# Mutations in a minibinder against a Chitinophagaceae Smr/MutS family protein

The site considered here, on an Smr/MutS family protein from Chitinophagaceae, mixes nonpolar side chains with glutamates and lysines across helices and loops. The chemical problem is that covering nonpolar surface is generally favorable, whereas taking water away from the charges beside it has a cost.

Target sequence, possibly a single domain of the protein: MAKIKVDLHDIYNNSKAIDNALMQAFEEAIEKKISEVEIIPGKGSGQLKKKVQRFLHLPHIKPLYHRIENDSKNFGRLFVYFKF

Starting minibinder, 79 residues: MKILDEFIELIKELGFSDEQVSIFREYLEKIYKKYKVDNDRDYTYLAFFLYEYLKENGLEEEAKILMKLIKKLYKKFNQ

Predicted complex (target, then binder):
């Protein structure tokens, strides 16, 4: 099973690029029926992680996925799981 | 396309013009066929793609109006 990986650490201070990367990942997951998206906001980036959490809870985004998991032990990674 | 027809009727209730609704329907038909979305509850995919279409085309007021419907559907969907 393929999964999508979104690494945001190189674009952490570019809000438009972050929004685009997250949107493109969701579009690809829906198109290809990929059930897992891994989001890597970068080590020590509490603000970026909060931005990602806000994105995940937007009214047009939250219904798209089944659940999220947070892995604080590995660079604060977030895992988004879809049910297709 | 029962889900698309139903979603379009909800959009009409928001007060969009017939011309706007026709444009939205044409776009959403392409999305429906391209991604082969056939889940009976899939207003969420239609809402996602239409909202992003509006934002990408600078239609901020239309996106705000659509978001009112999205919030209503989300609340109903999660009941």
């Amino acid at each position: 099973m393929a999964k999508i990986k979104v690494d945001l650490h190189d674009i952490y201070n570019n809000s438009k690029a972050i929004d685009n990367a997250l949107m493109q990942a969701f579009e690809e997951a829906i198109e290809k029926k990929i059930s897992e998206v891994e989001i890597i906001p970068g080590k020590g980036s509490g603000q970026l992680k909060k931005k990602v959490q806000r994105f995940l809870h937007l009214p047009h985004i939250k219904p798209l996925y089944h659940r999220i998991e947070n892995d604080s032990k590995n660079f604060g990674r977030l895992f988004v799981y879809f049910k297709f | 396309m029962k889900i698309l027809d139903e979603f379009i009727e909800l959009i009409k209730e928001l007060g969009f013009s017939d011309e706007q609704v026709s444009i939205f329907r044409e776009y959403l038909e392409k999305i429906y066929k391209k991604y082969k979305v056939d889940n009976d509850r899939d207003y969420t995919y239609l809402a996602f793609f239409l909202y992003e279409y509006l934002k990408e085309n600078g239609l901020e007021e239309e996106a705000k109006i659509l978001m009112k419907l999205i919030k209503k559907l989300y609340k109903k969907f999660n009941q």

All structures and outcomes below are computed rather than measured, with binding predicted from a model's scoring of the interface. Each mutant is built on, and compared with, the best design so far, called the current lead.

## Y35F+E52M+Y74M

Binder Tyr35, Glu52 and Tyr74 lie in helices 2, 3 and 4. Their contacts are unknown, because the model cannot place the starting design reliably. The mutant is about level by the score and is not kept. Phe35 meets target Glu31, Met52 meets target Met23 and Glu27, and Met74 meets target Pro59 and Pro63, but these contacts bring no clear net benefit.

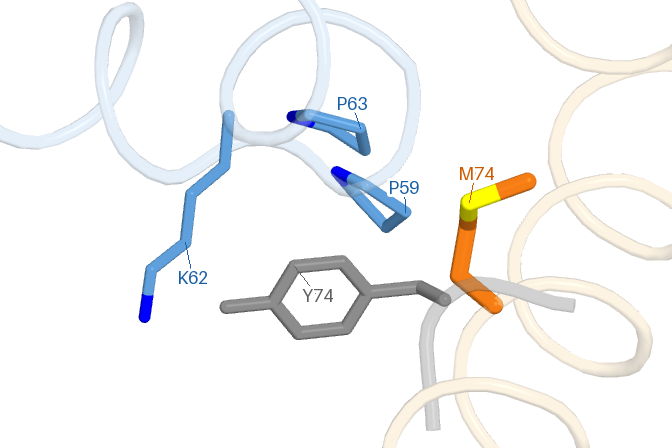
Y74M is shown with the old side chain in gray, the new one in orange, and target Pro59, Lys62 and Pro63 in blue. Each close-up shows one of several predicted models, with close polar atoms joined by dashes; some don't hold up in repeat predictions, and the text doesn't count them.

## Y35I

Binder Tyr35, still without assignable contacts, now changes alone. The modelled interface improves, and this mutant becomes the current lead. Ile35 rests against target Glu31 and forms a backbone hydrogen bond to target Lys33. A compact, branched side chain may let helix 2 settle closer than an aromatic ring does.

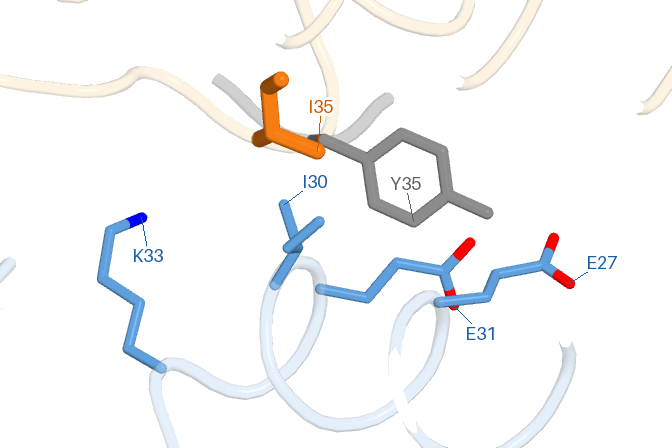
Y35I is shown with target Glu27, Ile30, Glu31 and Lys33.

## T44V+Y45F+K71E

In binder helix 3, Thr44 touches target Pro63, and Tyr45 touches target Ile30 and Leu64. In helix 4, Lys71 lies against target Pro59. The mutant is far more likely to bind, by the model, and all three mutations are carried forward.

Val44 and Phe45 keep their predecessors' contacts, Phe45 also reaches target Phe84, and Glu71 has no steady partner. Binder Val37 now meets target Lys33 and Phe84, while binder Lys34 trades its salt bridge with target Glu31 for a backbone hydrogen bond to target Lys33. Removing two hydroxyls plausibly suits this nonpolar patch, though no single mutation can be credited.

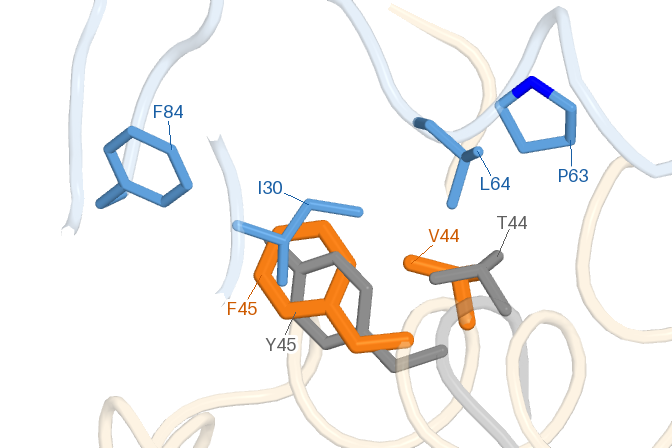
Y45F and T44V appear with target Ile30, Pro63, Leu64 and Phe84.

## M67L

Met67, in binder helix 4, contacts target Pro59 and His60. With leucine here, the modelled interface deteriorates sharply. Leu67 touches the same pair, but binder Val37 loses its contacts and binder Lys34 returns from target Lys33 to Glu31. Branching at position 67 may alter how the whole binder sits.

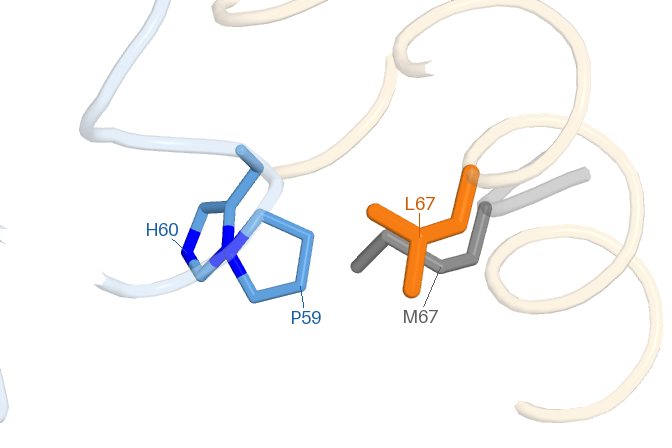
M67L is shown beside target Pro59 and His60.

## K36L

Lys36, in the binder loop after helix 2, only grazes target Lys33. The mutant is far inferior by the score. Leu36 is equally peripheral, and binder Ile35 loses its contact with target Glu31. A nonpolar side chain may disturb this loop, although the contacts explain little of so large an effect.

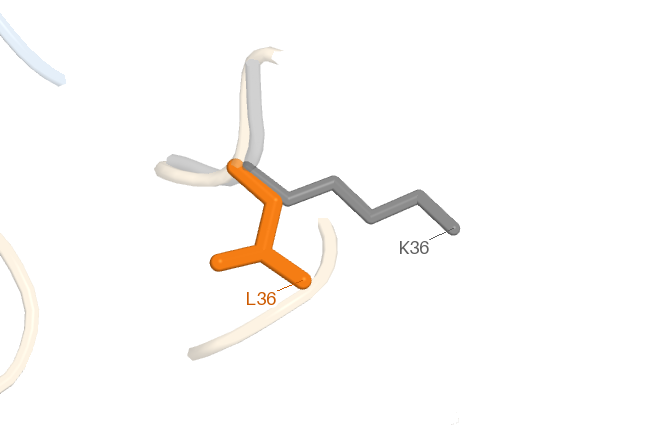
K36L is shown with no target residue near enough to draw.

## K34Y+V37F+F48L

Binder Lys34, in helix 2, touches target Glu31 and bonds to Lys33, while the loop's Val37 meets target Lys33 and Phe84. Binder Phe48, in helix 3, spans target Met23, Glu27, Ile30, Ile61 and Leu64. By the model, the mutant is much less likely to bind, and it has no reliable placement. Crowding near the loop, loss of the Phe48 ring, or both could be responsible.

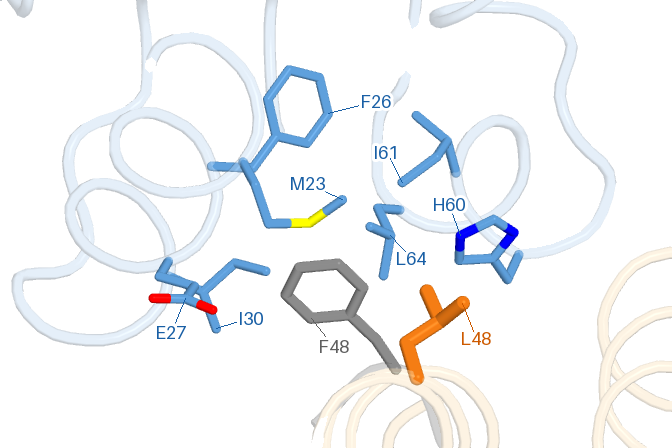
F48L is overlaid on the lead's pose, among target residues including Met23, Phe26, Ile30 and Leu64.

## E52S

Glu52, in binder helix 3, lies against target Met23 and hydrogen-bonds to target His60. The mutant is superior by the score and becomes the current lead. Ser52 hydrogen-bonds to target Glu27 instead, and binder Phe48 extends its reach to target Phe26. Binder Tyr74 gains contact with target Pro59 while losing a hydrogen bond to Lys62. A small, neutral hydroxyl probably suits the neighborhood of acidic Glu27 better than another carboxylate.

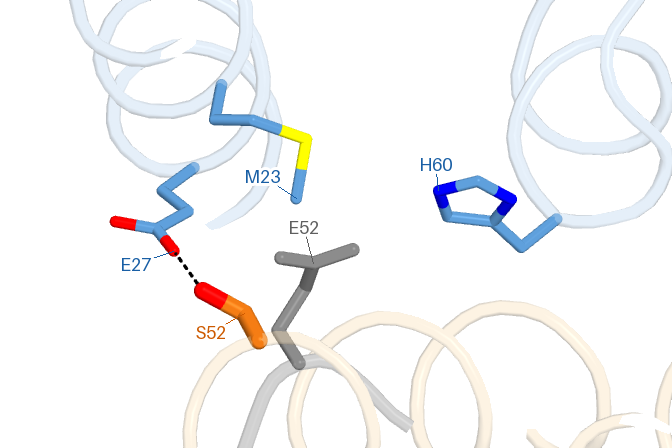
E52S appears with target Met23, Glu27 and His60.

## K34R+R41W+V44L

Binder Lys34 makes its backbone bond to target Lys33. In helix 3, Arg41 hydrogen-bonds to the backbone of target Pro63 and Leu64, and Val44 nestles against both. The modelled interface deteriorates greatly. Arg34 forms a salt bridge with target Glu31, Trp41 merely brushes target Lys83, and Leu44 retains only Pro63. Binder Val37 and Tyr74 also lose packing. Lost backbone bonds and added bulk are both plausible causes.

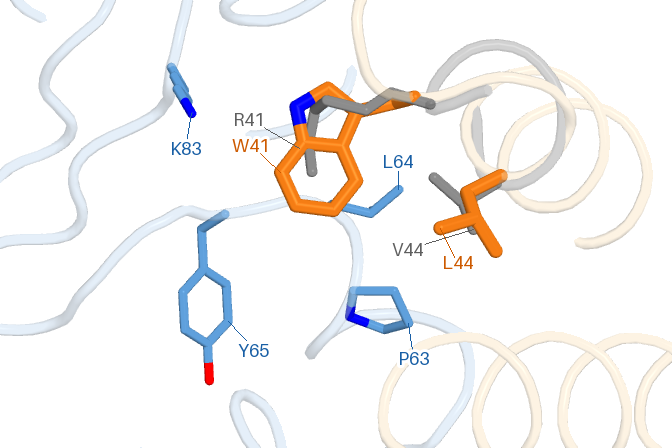
R41W and V44L are shown with target Pro63, Leu64, Tyr65 and Lys83.

## F49L

The ring of Phe49, in binder helix 3, covers target Glu27, Ile30 and Glu31. Leucine makes binding far less likely, by the model. The binder shifts, Leu49 meets target Leu64 instead, and binder Lys34 and Ile35 lose their backbone bonds to target Lys33. The broad ring appears to hold the binder in register along this target helix.

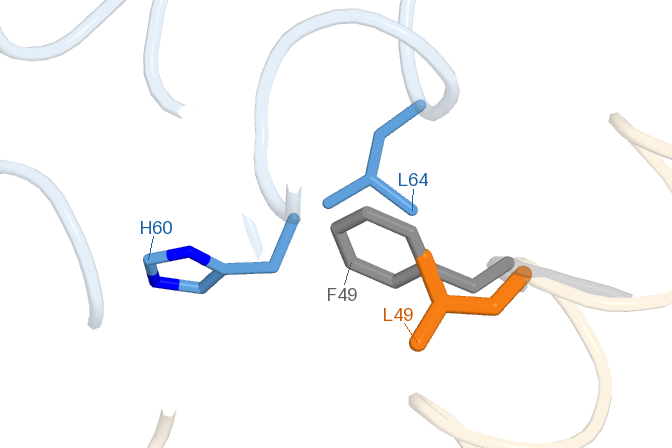
F49L is shown with target His60 and Leu64, the lead overlaid on the mutant's pose.

## K36Y+F48M+Y51F

Binder Lys36 skims target Lys33, Phe48 sits among the target's nonpolar side chains, and Tyr51, also in binder helix 3, touches target His60. By the score the mutant is far inferior, and no dependable pose emerges. Flexible methionine may be a poor substitute for the ring at position 48, but position 36 has already proved sensitive on its own.

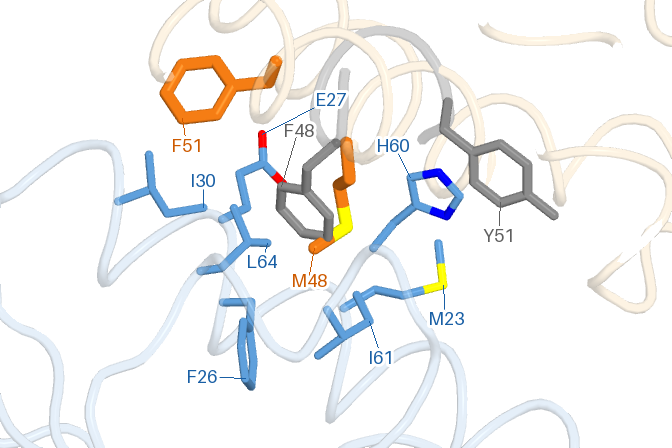
F48M and Y51F appear with target residues including Met23, Phe26, Ile30, His60 and Leu64.

## M67A

In the current lead, binder Met67 rests on target Pro59. Shortening it makes the modelled interface deteriorate severely. Ala67 touches target His60 instead, and binder Tyr51 gains contact with target Met23 and a hydrogen bond to His60. Binder Lys34 and Val37 lose their hold around target Lys33, as they do with M67L. Together, the two mutants suggest that methionine's long, unbranched shape matters.

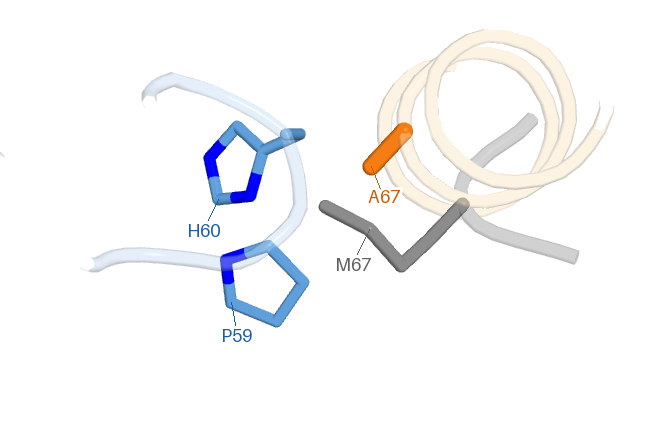
M67A is shown beside target Pro59 and His60.

## F48I+M67K+Y74M

Binder Phe48 occupies the central nonpolar patch, Met67 touches target Pro59, and binder Tyr74 lies across target Pro59, Lys62 and Pro63. The model finds this mutant much less likely to bind and cannot settle on a placement. Packing from helices 3 and 4 may be weakened together, but the contributions cannot be separated.

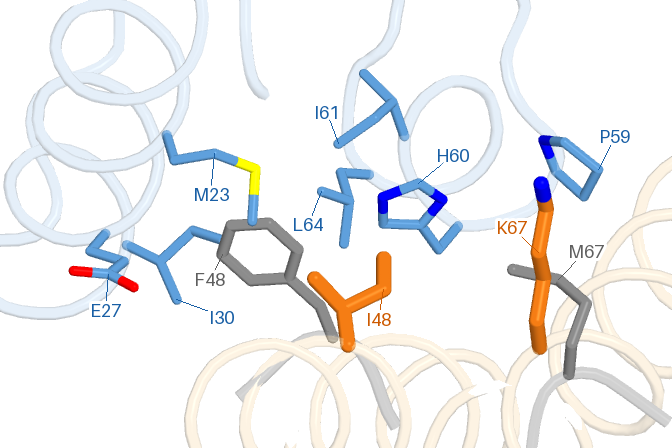
F48I and M67K are overlaid on the lead's pose, with target residues including Met23, Ile30, Pro59 and His60.

## I35L+S52Q+M67E

Binder Ile35 touches target Ile30 and Glu31 and bonds to Lys33. Binder Ser52 bonds to target Glu27, and binder Met67 meets target Pro59. The combination is far inferior by the score. Leu35 keeps the packing without the backbone bond, Gln52 touches target Met23 in place of Glu27, and Glu67 adds a hydrogen bond to target His60. That gain seemingly cannot offset the losses, which include binder Val37's contacts.

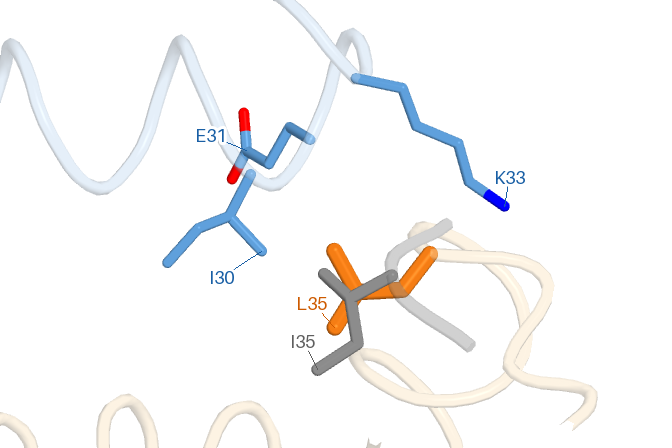
I35L appears with target Ile30, Glu31 and Lys33.

## D38K

Asp38, in the binder loop before helix 3, has no persistent contact with the target. On reversing its charge, the modelled interface deteriorates sharply. Lys38 also lacks a partner, yet binder Lys34 and Val37 lose contacts with target Lys33, and binder Ile35 with target Glu31. Aspartate may support the loop's shape or complement the target's lysines from a distance.

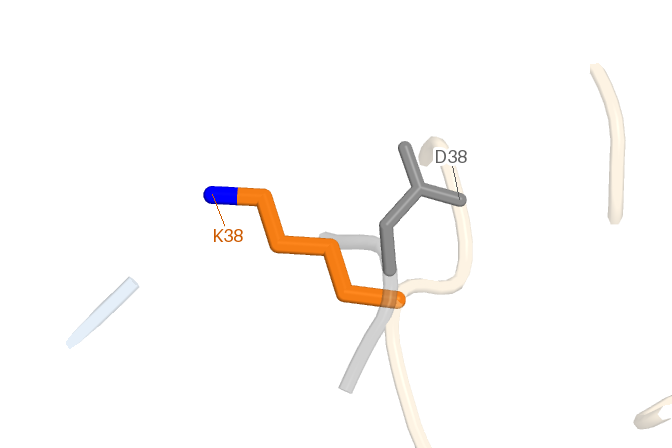
D38K is shown with no target residue in drawing range.

## F48I+F49Q+E71D

Binder Phe48 and Phe49 jointly cover the surface around target Glu27 and Ile30, while binder Glu71 scarcely reaches target Pro59. Binding becomes far less likely, by the model, and the mutant's position is uncertain. Losing both adjacent rings seems a likelier cause than shortening a peripheral acid, though neither change is isolated here.

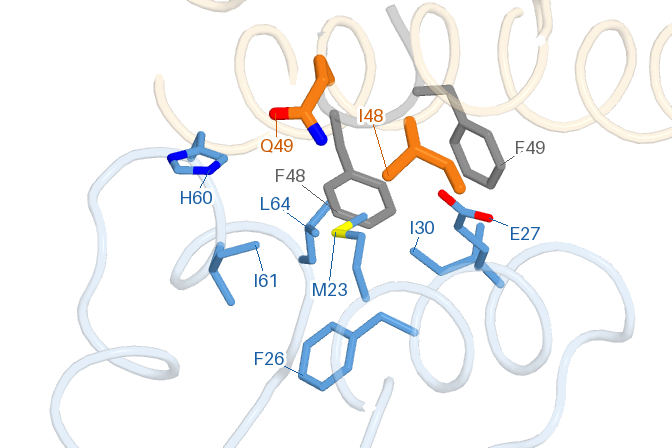
F48I and F49Q are shown with target residues including Phe26, Glu27, Ile30 and Leu64.

## L54A

Leu54 belongs to binder helix 3 but does not steadily touch the target. The alanine mutant is greatly inferior by the score. Ala54 likewise has no partner. Binder Tyr51 and Ile70 gain contacts, while binder Lys34, Ile35 and Val37 each lose some. Leucine may brace the binder's own fold and so position the interface indirectly.

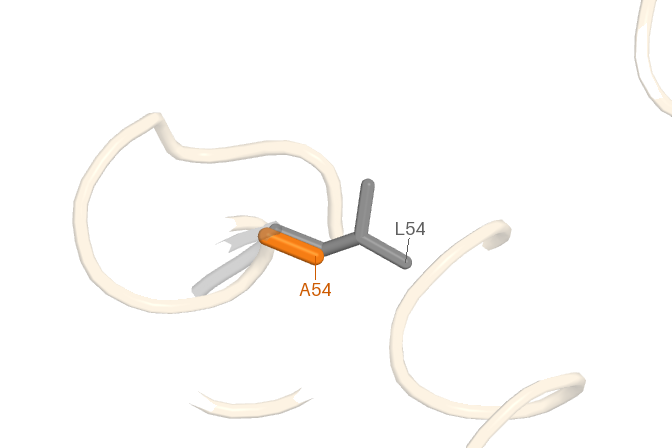
L54A is shown without target residues, none being close enough.

## R41E+F45L+F49S

Along binder helix 3, Arg41 bonds to the backbone of target Pro63 and Leu64, Phe45 contacts target Ile30, Leu64 and Phe84, and Phe49 covers target Glu27, Ile30 and Glu31. The modelled interface deteriorates severely, leaving no trustworthy pose. Glutamate cannot donate arginine's hydrogen bonds, and the other replacements offer less packing surface, so any of the three could contribute.

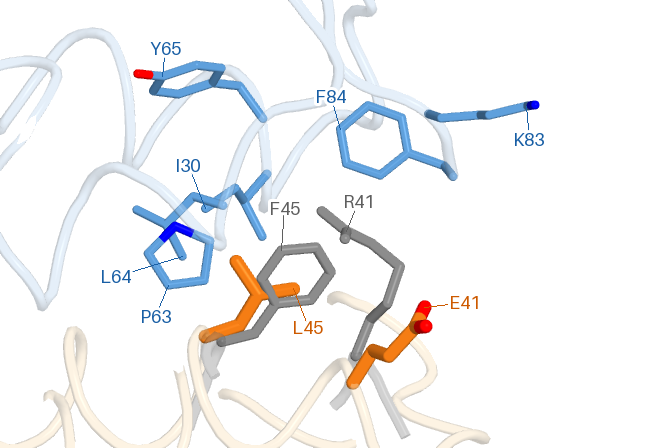
F45L and R41E are overlaid on the lead's pose, with target residues including Ile30, Pro63, Leu64 and Phe84.

## E6K

Glu6, in binder helix 1, makes no lasting target contact. By the model, the mutant is much less likely to bind. Lys6 makes none either, but binder Lys34 switches to target Glu31, binder Val37 disengages, and binder Tyr51 gains contacts. Direct contacts do not explain this result, which might reflect altered overall charge or helix packing.

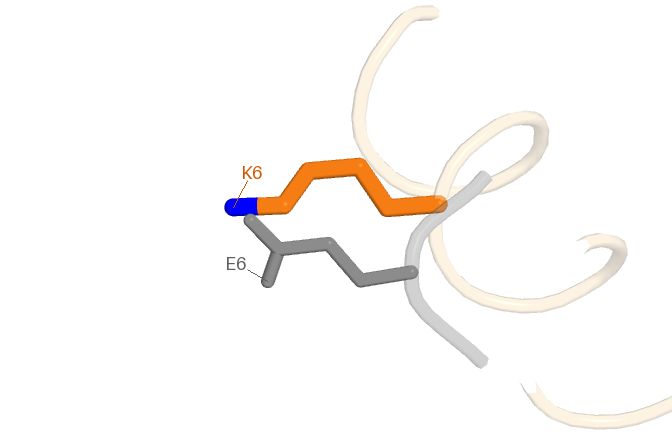
E6K is shown with no target residue near enough to include.

## I31M

Ile31, in binder helix 2, lightly touches target Glu31. The mutant is inferior by the score and is not kept. Met31 remains marginal, while binder Tyr74 exchanges its contact with target Pro59 for a hydrogen bond to target Lys62. These changes offer no clear explanation.

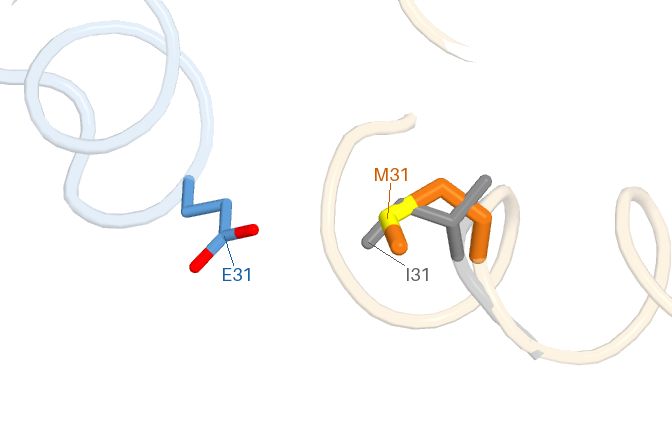
I31M is shown beside target Glu31.

## What the target asks of a binder

The best design overall carries Y35I+T44V+Y45F+E52S+K71E. Its interface is predicted with confidence, and by the model it is far more likely to bind than the starting design.

Final sequence: MKILDEFIELIKELGFSDEQVSIFREYLEKIYKKIKVDNDRDYVFLAFFLYSYLKENGLEEEAKILMKLIEKLYKKFNQ

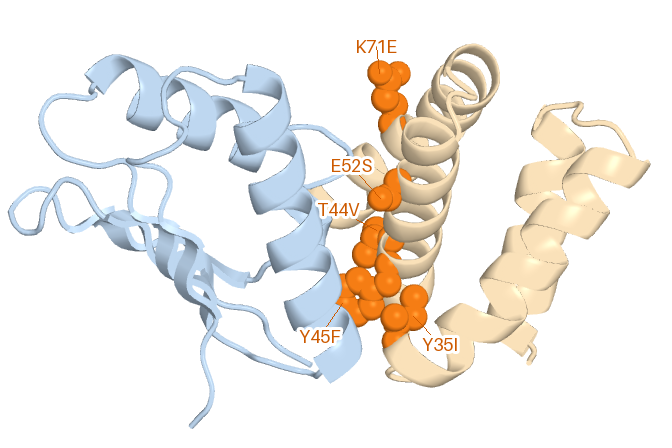
The final complex is shown with the target in pale blue, the binder in pale orange, and side chains that differ from the start as orange spheres.

The predictions favor an aromatic core on binder helix 3. Phe45, Phe48 and Phe49 surround target Ile30, with the first two also covering target Leu64. Evidence is most direct for Phe49, since the others change only in combinations. Beside this core, the favored design has compact Val44 against target Pro63 and Leu64, and Arg41 donating hydrogen bonds to their backbone.

At the edges, the predictions favor isoleucine at binder position 35 against target Ile30 and Glu31, a small hydroxyl at 52 facing target Glu27, and methionine at 67 on target Pro59, which binder Ile70 and Tyr74 also touch. They also favor a pose in which binder Lys34 and Ile35 make backbone bonds to target Lys33 and binder Val37 meets target Lys33 and Phe84. A salt bridge from binder position 34 to target Glu31 repeatedly accompanies poorer designs.

By the model, the changes to avoid are replacing the core rings with smaller or nonaromatic side chains, and shortening or branching Met67. Binder Glu6, Ile31, Lys36, Asp38 and Leu54 are also best retained: they have little or no contact with the target, yet the one substitution tried at each lowers predicted binding.